# Mapping a minibinder interface on PcaG

Target, PcaG from *Mycobacterium simiae* complex: MAELPCTPGQTVGPFLHLGLPCTGEPADGPDAVRLHGTVYDGDGAPIPDALVELWQAEARWGRAATDTDGHYRFTTVVPGNPPFFAITVFARGLLDRLFTRAYLPGVDPDADPVLGTVDADRRPTMLCVAEGRADYRFDIRLQGPRETVFLAYRGAGG

Starting minibinder: SRVELDEEETLEDFEWFVEMLKIALKSYKDGDFDEEELEEAIATLISLIIKIIKNYGSDSMSDLILAILELFKSSDDEVIREAYEELLEIIESR

Predicted structure:
Amino acid sequence: MAELPCTPGQTVGPFLHLGLPCTGEPADGPDAVRLHGTVYDGDGAPIPDALVELWQAEARWGRAATDTDGHYRFTTVVPGNPPFFAITVFARGLLDRLFTRAYLPGVDPDADPVLGTVDADRRPTMLCVAEGRADYRFDIRLQGPRETVFLAYRGAGG
Amino acid sequence: SRVELDEEETLEDFEWFVEMLKIALKSYKDGDFDEEELEEAIATLISLIIKIIKNYGSDSMSDLILAILELFKSSDDEVIREAYEELLEIIESR
Repeated sequence: MAELPCTPGQTVGPFLHLGLPCTGEPADGPDAVRLHGTVYDGDGAPIPDALVELWQAEARWGRAATDTDGHYRFTTVVPGNPPFFAITVFARGLLDRLFTRAYLPGVDPDADPVLGTVDADRRPTMLCVAEGRADYRFDIRLQGPRETVFLAYRGAGG
Repeated sequence: SRVELDEEETLEDFEWFVEMLKIALKSYKDGDFDEEELEEAIATLISLIIKIIKNYGSDSMSDLILAILELFKSSDDEVIREAYEELLEIIESR
């Protein structure tokens, strides 16, 4: 659903077609996919004005703010290798950006060195849900019993 | 609710974000990426660098950190110059 047409001065660049509110060219080719979801707080309420970034192989980058219903969306392509969208989120009340990954459904967790170390009952929080051909949902829960698993970069030593 | 990356995974993830920053800088210089987009990409990288530097030992010399400093060093652009100064301060305090 597009509310406004894209303008060249606002959205042009190698990263812009991934995360801007424009759904037009070049992201409407046969390989285009939608990634969308909702950002929730610890009580399960949607968070408006959260900043979600998408980082993807082959220099694909996008950034979107959640709307009043907590919803974000990107038009991009299916990641090949690595088989995930790298996601950052920042929202009111967080001290720092949180990093996570939205893995494609069907990825073998034992084949991925990060996902394979996540407890099996927590892995679904790092998986997209397929909603048809070319449409993926990834909800982000910042706190609570169903909170998304986030990355910790504590092993960089040396 | 966290998954810890080991040293190799952390360095690979860091290298990956540094490569994205190089492309963002080139896109900005070519006029394909605006100032706000560059600032936000830089802010994400700085957040990651801070997380990684907290876990480095006394040997803070890293080819990747030096490469990042070189990307920012030779620019008249105010956004890029401010990022260079912030990175220098972070690195020198560690």

Every structure and every change in binding described here is computed by a structure prediction model; nothing has been measured in the lab.

## Helix 1, helix 2 and the first strand

Trial 1 makes a single mutation, T44S, in the middle of the binder's helix 2. Thr44 hydrogen-bonds to the target's Glu53 and Arg97 and also lies against Trp55 and Phe99. The mutation is predicted to destabilize the complex, so the starting design remains the current lead. The model does not place Ser44 reliably, so its new contacts cannot be read. Serine keeps the hydroxyl but lacks threonine's methyl group, and a loss of packing may be part of the cost.

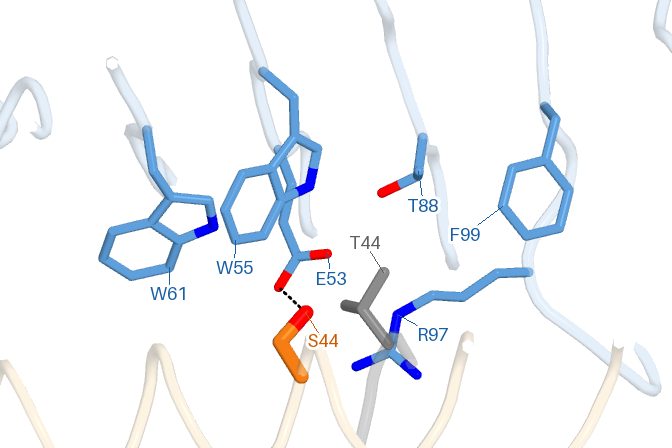
Close-up of T44S, with the old side chain in gray, the new one in orange and target residues Glu53, Trp55, Trp61, Thr88, Arg97 and Phe99 in blue. These views use one predicted model apiece and draw its polar contacts as dashes; some don't hold up in repeat predictions, and the text doesn't count them.

Trial 2 combines T10V, M20F, F33L and Y56F. On helix 1, Thr10 sits against the target's Tyr153 and Met20 against Trp55 and Ala59. In the loops, Phe33 covers Trp61 and Tyr56 meets Ala156. The combination ranks much lower than the current lead, which is kept. No trustworthy arrangement emerges for any of the four new side chains, so the contacts neither explain the drop nor show which mutation matters most.

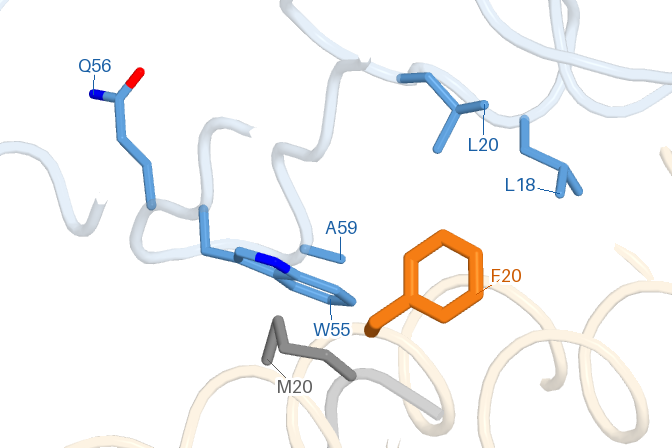
Close-up of M20F, with target residues Leu18, Leu20, Trp55, Gln56 and Ala59.

Trial 3 pairs L5Q with S27R. Leu5, just after the binder's first strand, rests on the target's Val114, Leu151 and Tyr153, while its backbone pairs with that of Ala152. Ser27, on helix 1, has no lasting contact. Predicted affinity is lower, and the current lead does not change. The new side chains have no dependable position. A plausible reason is that polar glutamine suits the largely nonpolar surroundings of Leu5 poorly, though the pairing leaves the share of S27R open.

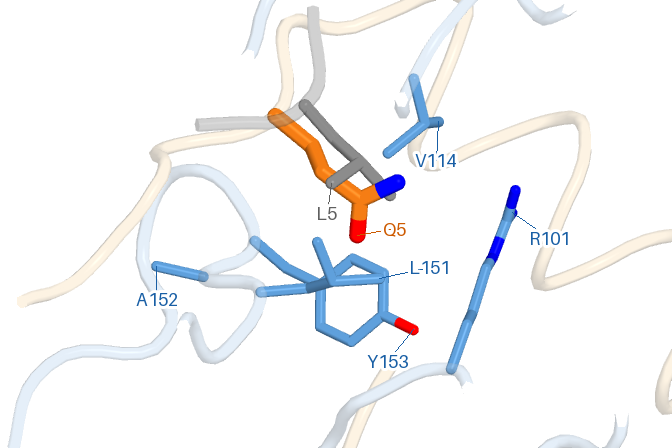
Close-up of L5Q, with target residues Arg101, Val114, Leu151, Ala152 and Tyr153.

## The helix 2 face near Phe99

Trial 4 makes two mutations on helix 2, L48I and N55E. Leu48 packs against the target's Phe99 and Tyr153; Asn55 uses its side chain to hydrogen-bond to the backbone of Tyr153 and also touches Arg154. Together they are predicted to improve binding, and the double mutant becomes the current lead. Ile48 now contacts Trp55 and Phe99, while Glu55 makes only slight contact with Tyr153 and Arg154. Nearby, Leu45 gains Trp55, but Glu40 loses its salt bridge with Arg97. With contacts both won and lost, the source of the gain is unclear.

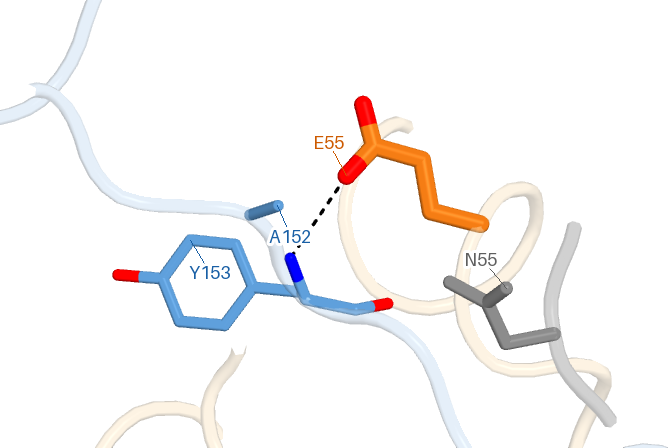
Close-up of N55E, with the old binder laid onto the new pose and target residues Ala152 and Tyr153.

Trial 5 returns to the same position with I48D alone. Ile48 lies against the target's Trp55 and Phe99. This mutation is predicted to destabilize the complex severely, and the current lead stands. Asp48 has no reliable modelled pose. The likely reason is that a small, charged side chain is a poor replacement for a nonpolar one beside two aromatic rings.

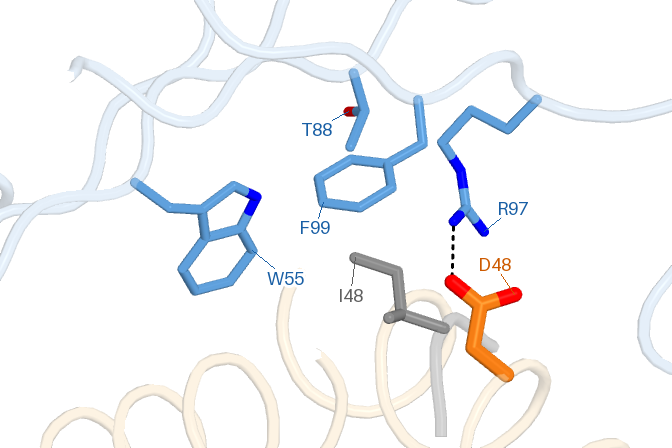
Close-up of I48D, with target residues Trp55, Thr88, Arg97 and Phe99.

## The loop after helix 1 and the first strand

Trial 6 tests F33L by itself, in the loop that follows helix 1. In the current lead, Phe33 covers the target's Leu18, Gly19 and Leu20. Predicted affinity falls, so Phe33 stays. Leu33 keeps no lasting contact with the target. Elsewhere, Leu5 gains a backbone pairing with Arg154, and the Thr10 side chain hydrogen-bonds to the backbone of Arg154, but these do not make up the difference. Leucine's smaller, non-aromatic side chain probably covers this patch less well.

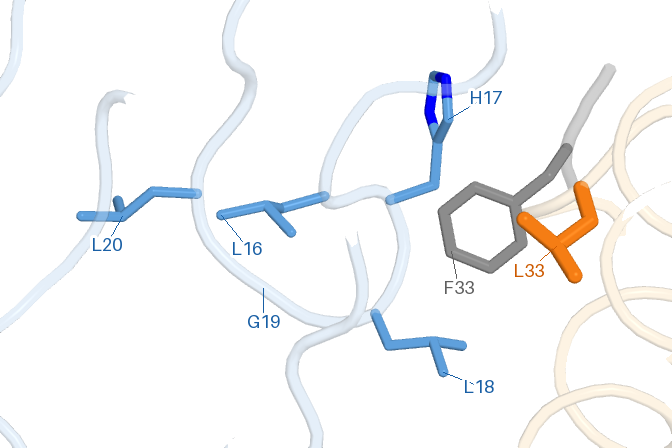
Close-up of F33L, with target residues Leu16, His17, Leu18, Gly19 and Leu20.

Trial 7 brings together V3L, D13Y, I23V and I52V. Val3, on the first strand, nestles among the target's Val114, Val118, Val149 and Leu151, and its backbone pairs with Phe150 and Ala152. On helix 1, Asp13 forms a salt bridge with Arg101 and a hydrogen bond to Tyr153, and Ile23 meets Ala59. On helix 2, Ile52 touches Tyr153. The set ranks far below the current lead, which is retained. None of the new side chains is placed with confidence. Losing the negative charge opposite Arg101 may contribute, but the four effects cannot be separated.

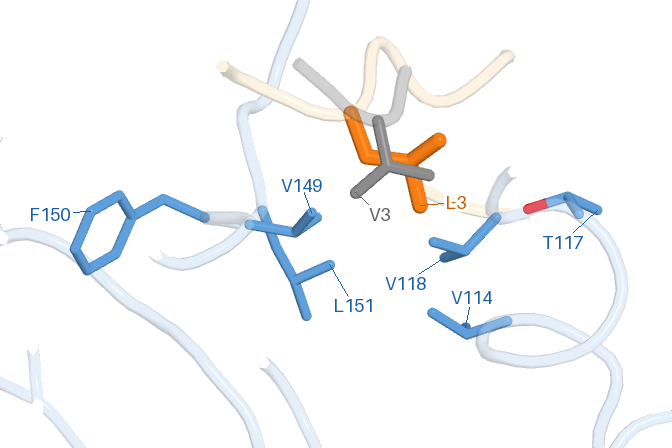
Close-up of V3L, with target residues Val114, Thr117, Val118, Val149, Phe150 and Leu151.

## Helix 2 against Asp96 and Arg97

Trial 8 changes one residue on helix 2, K51Q. Lys51 forms a salt bridge with the target's Asp96 and packs on Phe99. The mutation is predicted to stabilize the complex, and Gln51 enters the current lead. The Asp96 salt bridge is gone, but Gln51 still touches Asp96 and Phe99 and now hydrogen-bonds to both the backbone and the side chain of Arg97. A neutral, polar side chain may suit this spot because it can bond to Arg97 without placing a second positive charge beside it.

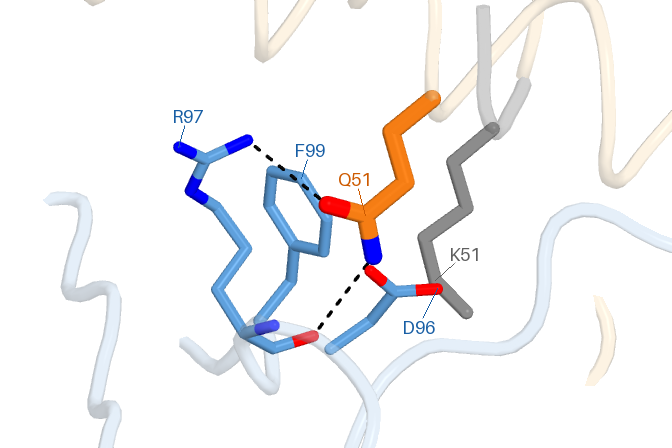
Close-up of K51Q, with target residues Asp96, Arg97 and Phe99.

Trial 9 introduces four aromatic residues: E4F, L38F, Q51F and E55Y. Glu4, on the first strand, only grazes the target's Ala152 and Arg154, and Leu38 on helix 2 has no steady contact. Gln51 has the Arg97 hydrogen bonds just described, and Glu55 rests on Tyr153. The combination is predicted to impair binding strongly, and the current lead is unchanged. Phe4 does pack on Ala152 and Arg154, but Phe38 finds nothing, Tyr55 loses Tyr153, and Phe51 keeps Asp96 and Phe99 without the hydrogen bonds. Phenylalanine's side chain cannot form those bonds, which may account for part of the loss.

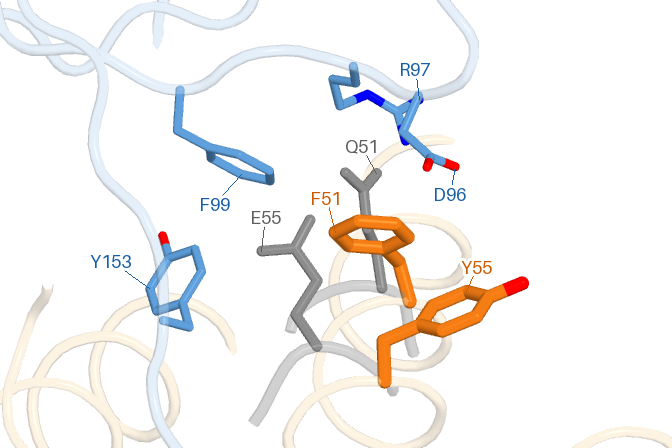
Close-up of Q51F and E55Y, with target residues Asp96, Arg97, Phe99 and Tyr153.

Trial 10 spreads its mutations across L5N, F33Y, E37D and Y56N. Leu5 still occupies its nonpolar site by the target's Val114, Leu151 and Tyr153. Phe33 now lightly touches Pro21, Glu37 on helix 2 brushes His17 and Trp61, and Tyr56 packs on Tyr153 and Arg154. The set ranks far lower, leaving the current lead in place. The model gives no firm position for the replacements. As with glutamine, polar asparagine may fit poorly at position 5, but the other three changes could also contribute.

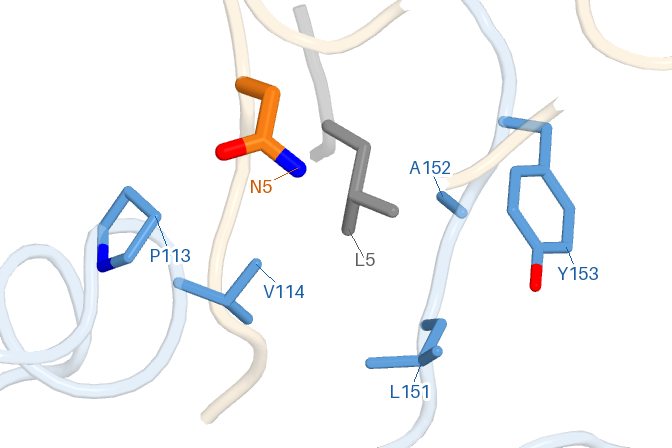
Close-up of L5N, with the variant laid onto the earlier design's pose and target residues Pro113, Val114, Leu151, Ala152 and Tyr153.

Trial 11 joins M20S, S27R, T44S and S47G. On helix 1, Met20 packs on the target's Trp55 and Ala59, while Ser27 has no steady partner. On helix 2, Thr44 now touches Trp55 and hydrogen-bonds to Arg63, and Ser47 bonds to Arg97 through both its backbone and its side chain. Predicted affinity is higher, and all four mutations are carried forward. Ser20 retains only Ala59, Arg27 hydrogen-bonds to the backbone of Glu58, Ser44 bonds to Glu53, and Gly47 keeps its backbone bond to Arg97. The longer, polar Arg27 reaching the target is a plausible benefit, but no single mutation can be credited.

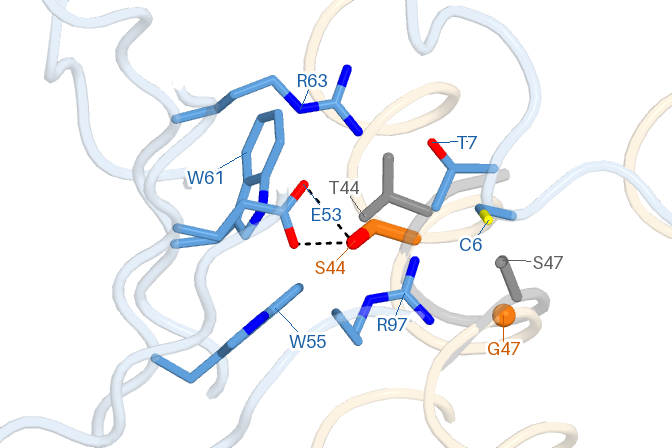
Close-up of T44S and S47G, with target residues Cys6, Thr7, Glu53, Trp55, Trp61, Arg63 and Arg97.

## The N-terminus and the loop after helix 2

Trial 12 is S1L, at the binder's first residue. The backbone of Ser1 hydrogen-bonds to the target's Glu147 and pairs with the backbone of Phe150. Predicted affinity is essentially unchanged, and the current lead keeps Ser1. Leu1 preserves both backbone bonds and adds contact with Arg122. Since the main bonds here come from the backbone, the side chain may matter little.

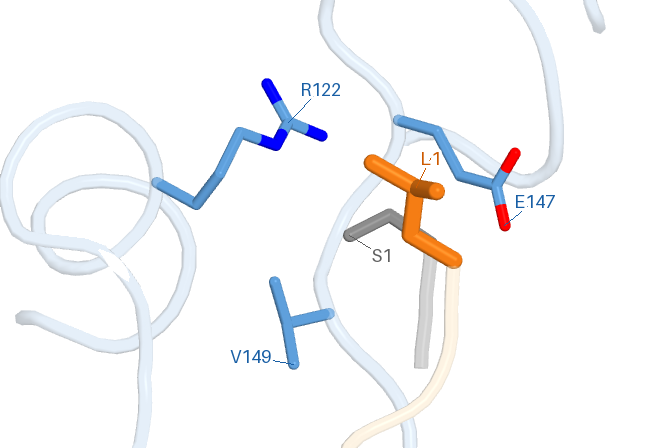
Close-up of S1L, with target residues Arg122, Glu147 and Val149.

Trial 13 combines E4V, F17Y, Y56H and G57F. Glu4 forms a salt bridge with the target's Arg154, Phe17 on helix 1 packs on Trp55, Tyr56 touches Arg154 and Gly155, and Gly57 has no steady contact. The quadruple mutant ranks higher and becomes the current lead. Yet Val4 only skims Ala152, Tyr17 keeps Trp55, His56 keeps Arg154 alone, and Phe57 touches nothing consistently. These contacts do not explain the improvement.

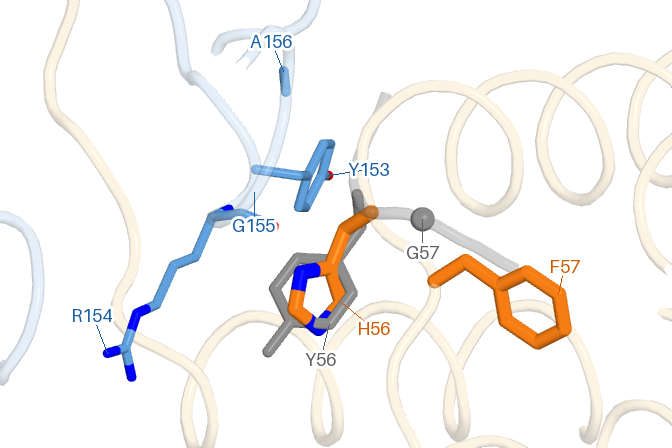
Close-up of Y56H and G57F, with target residues Tyr153, Arg154, Gly155 and Ala156.

## Helix 2 over Trp61

Trial 14 pairs T10V on helix 1 with E40I on helix 2. Thr10 packs on the target's Tyr153; Glu40 lies on Trp61 and forms a salt bridge with Arg63. The pair is predicted to leave binding about as it was, so neither mutation is adopted. Val10 still meets Tyr153, and Ile40 packs on both Trp61 and Arg63. Nonpolar contact may roughly offset the lost salt bridge.

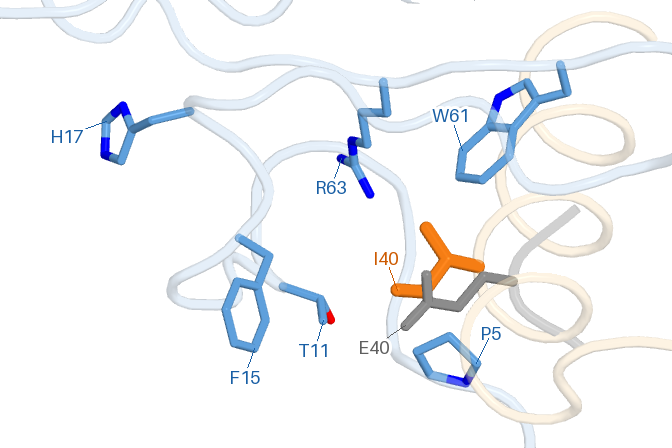
Close-up of E40I, with target residues Pro5, Thr11, Phe15, His17, Trp61 and Arg63.

Trial 15 makes one mutation, A41I, on helix 2. Ala41 packs on the target's Trp61. The change is predicted to improve binding, and it joins the current lead. Ile41 reaches both Trp55 and Trp61; Arg27 also gains a salt bridge with Glu25, while Glu9 loses Pro113. The larger nonpolar side chain probably covers more of the two tryptophans.

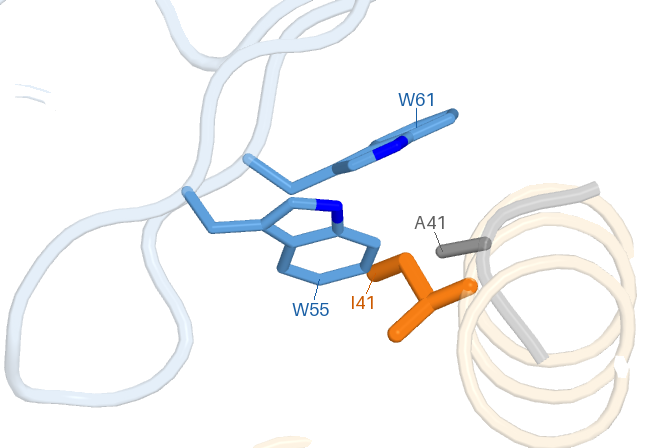
Close-up of A41I, with target residues Trp55 and Trp61.

The design carrying A41I is the overall best, and it ranks far above the starting design in the predictions.

Best design: SRVVLDEEETLEDFEWYVESLKIALKRYKDGDFDEEELEEIIASLIGIIIQIIKEHFSDSMSDLILAILELFKSSDDEVIREAYEELLEIIESR

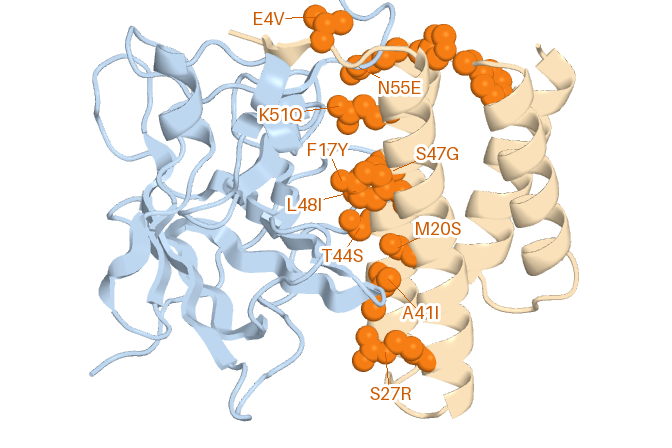
The whole final complex, with the target in pale blue, the binder in pale orange and the side chains that differ from the start as orange spheres.

## What this target wants from a binder

The predictions favor a nonpolar helix 2 face over the target's Trp55, Trp61 and Phe99. Isoleucine at 41 is favored over alanine, and isoleucine at 48 strongly over aspartate. Position 51 favors glutamine, which can bond to Arg97, over lysine; phenylalanine there appears only in a much weaker combination. Phe33 is favored over leucine.

On the first strand and just after it, the best design keeps Val3 and Leu5 in a nonpolar pocket around Val114 and Leu151. Polar replacements at 5 are best avoided, though both were tested alongside other changes. Asp13, opposite Arg101, is also worth keeping, with similar doubt.

Some positions depend on context or remain unresolved. T44S alone lowers the ranking of the starting design, yet serine sits there in the best one. Arg27 appears in both a weaker pair and a stronger set. Leucine at 1 seems as acceptable as serine, and the T10V and E40I pair is neutral overall. The gains that arrived with changes at 4, 17, 56 and 57 cannot be assigned to any one of them.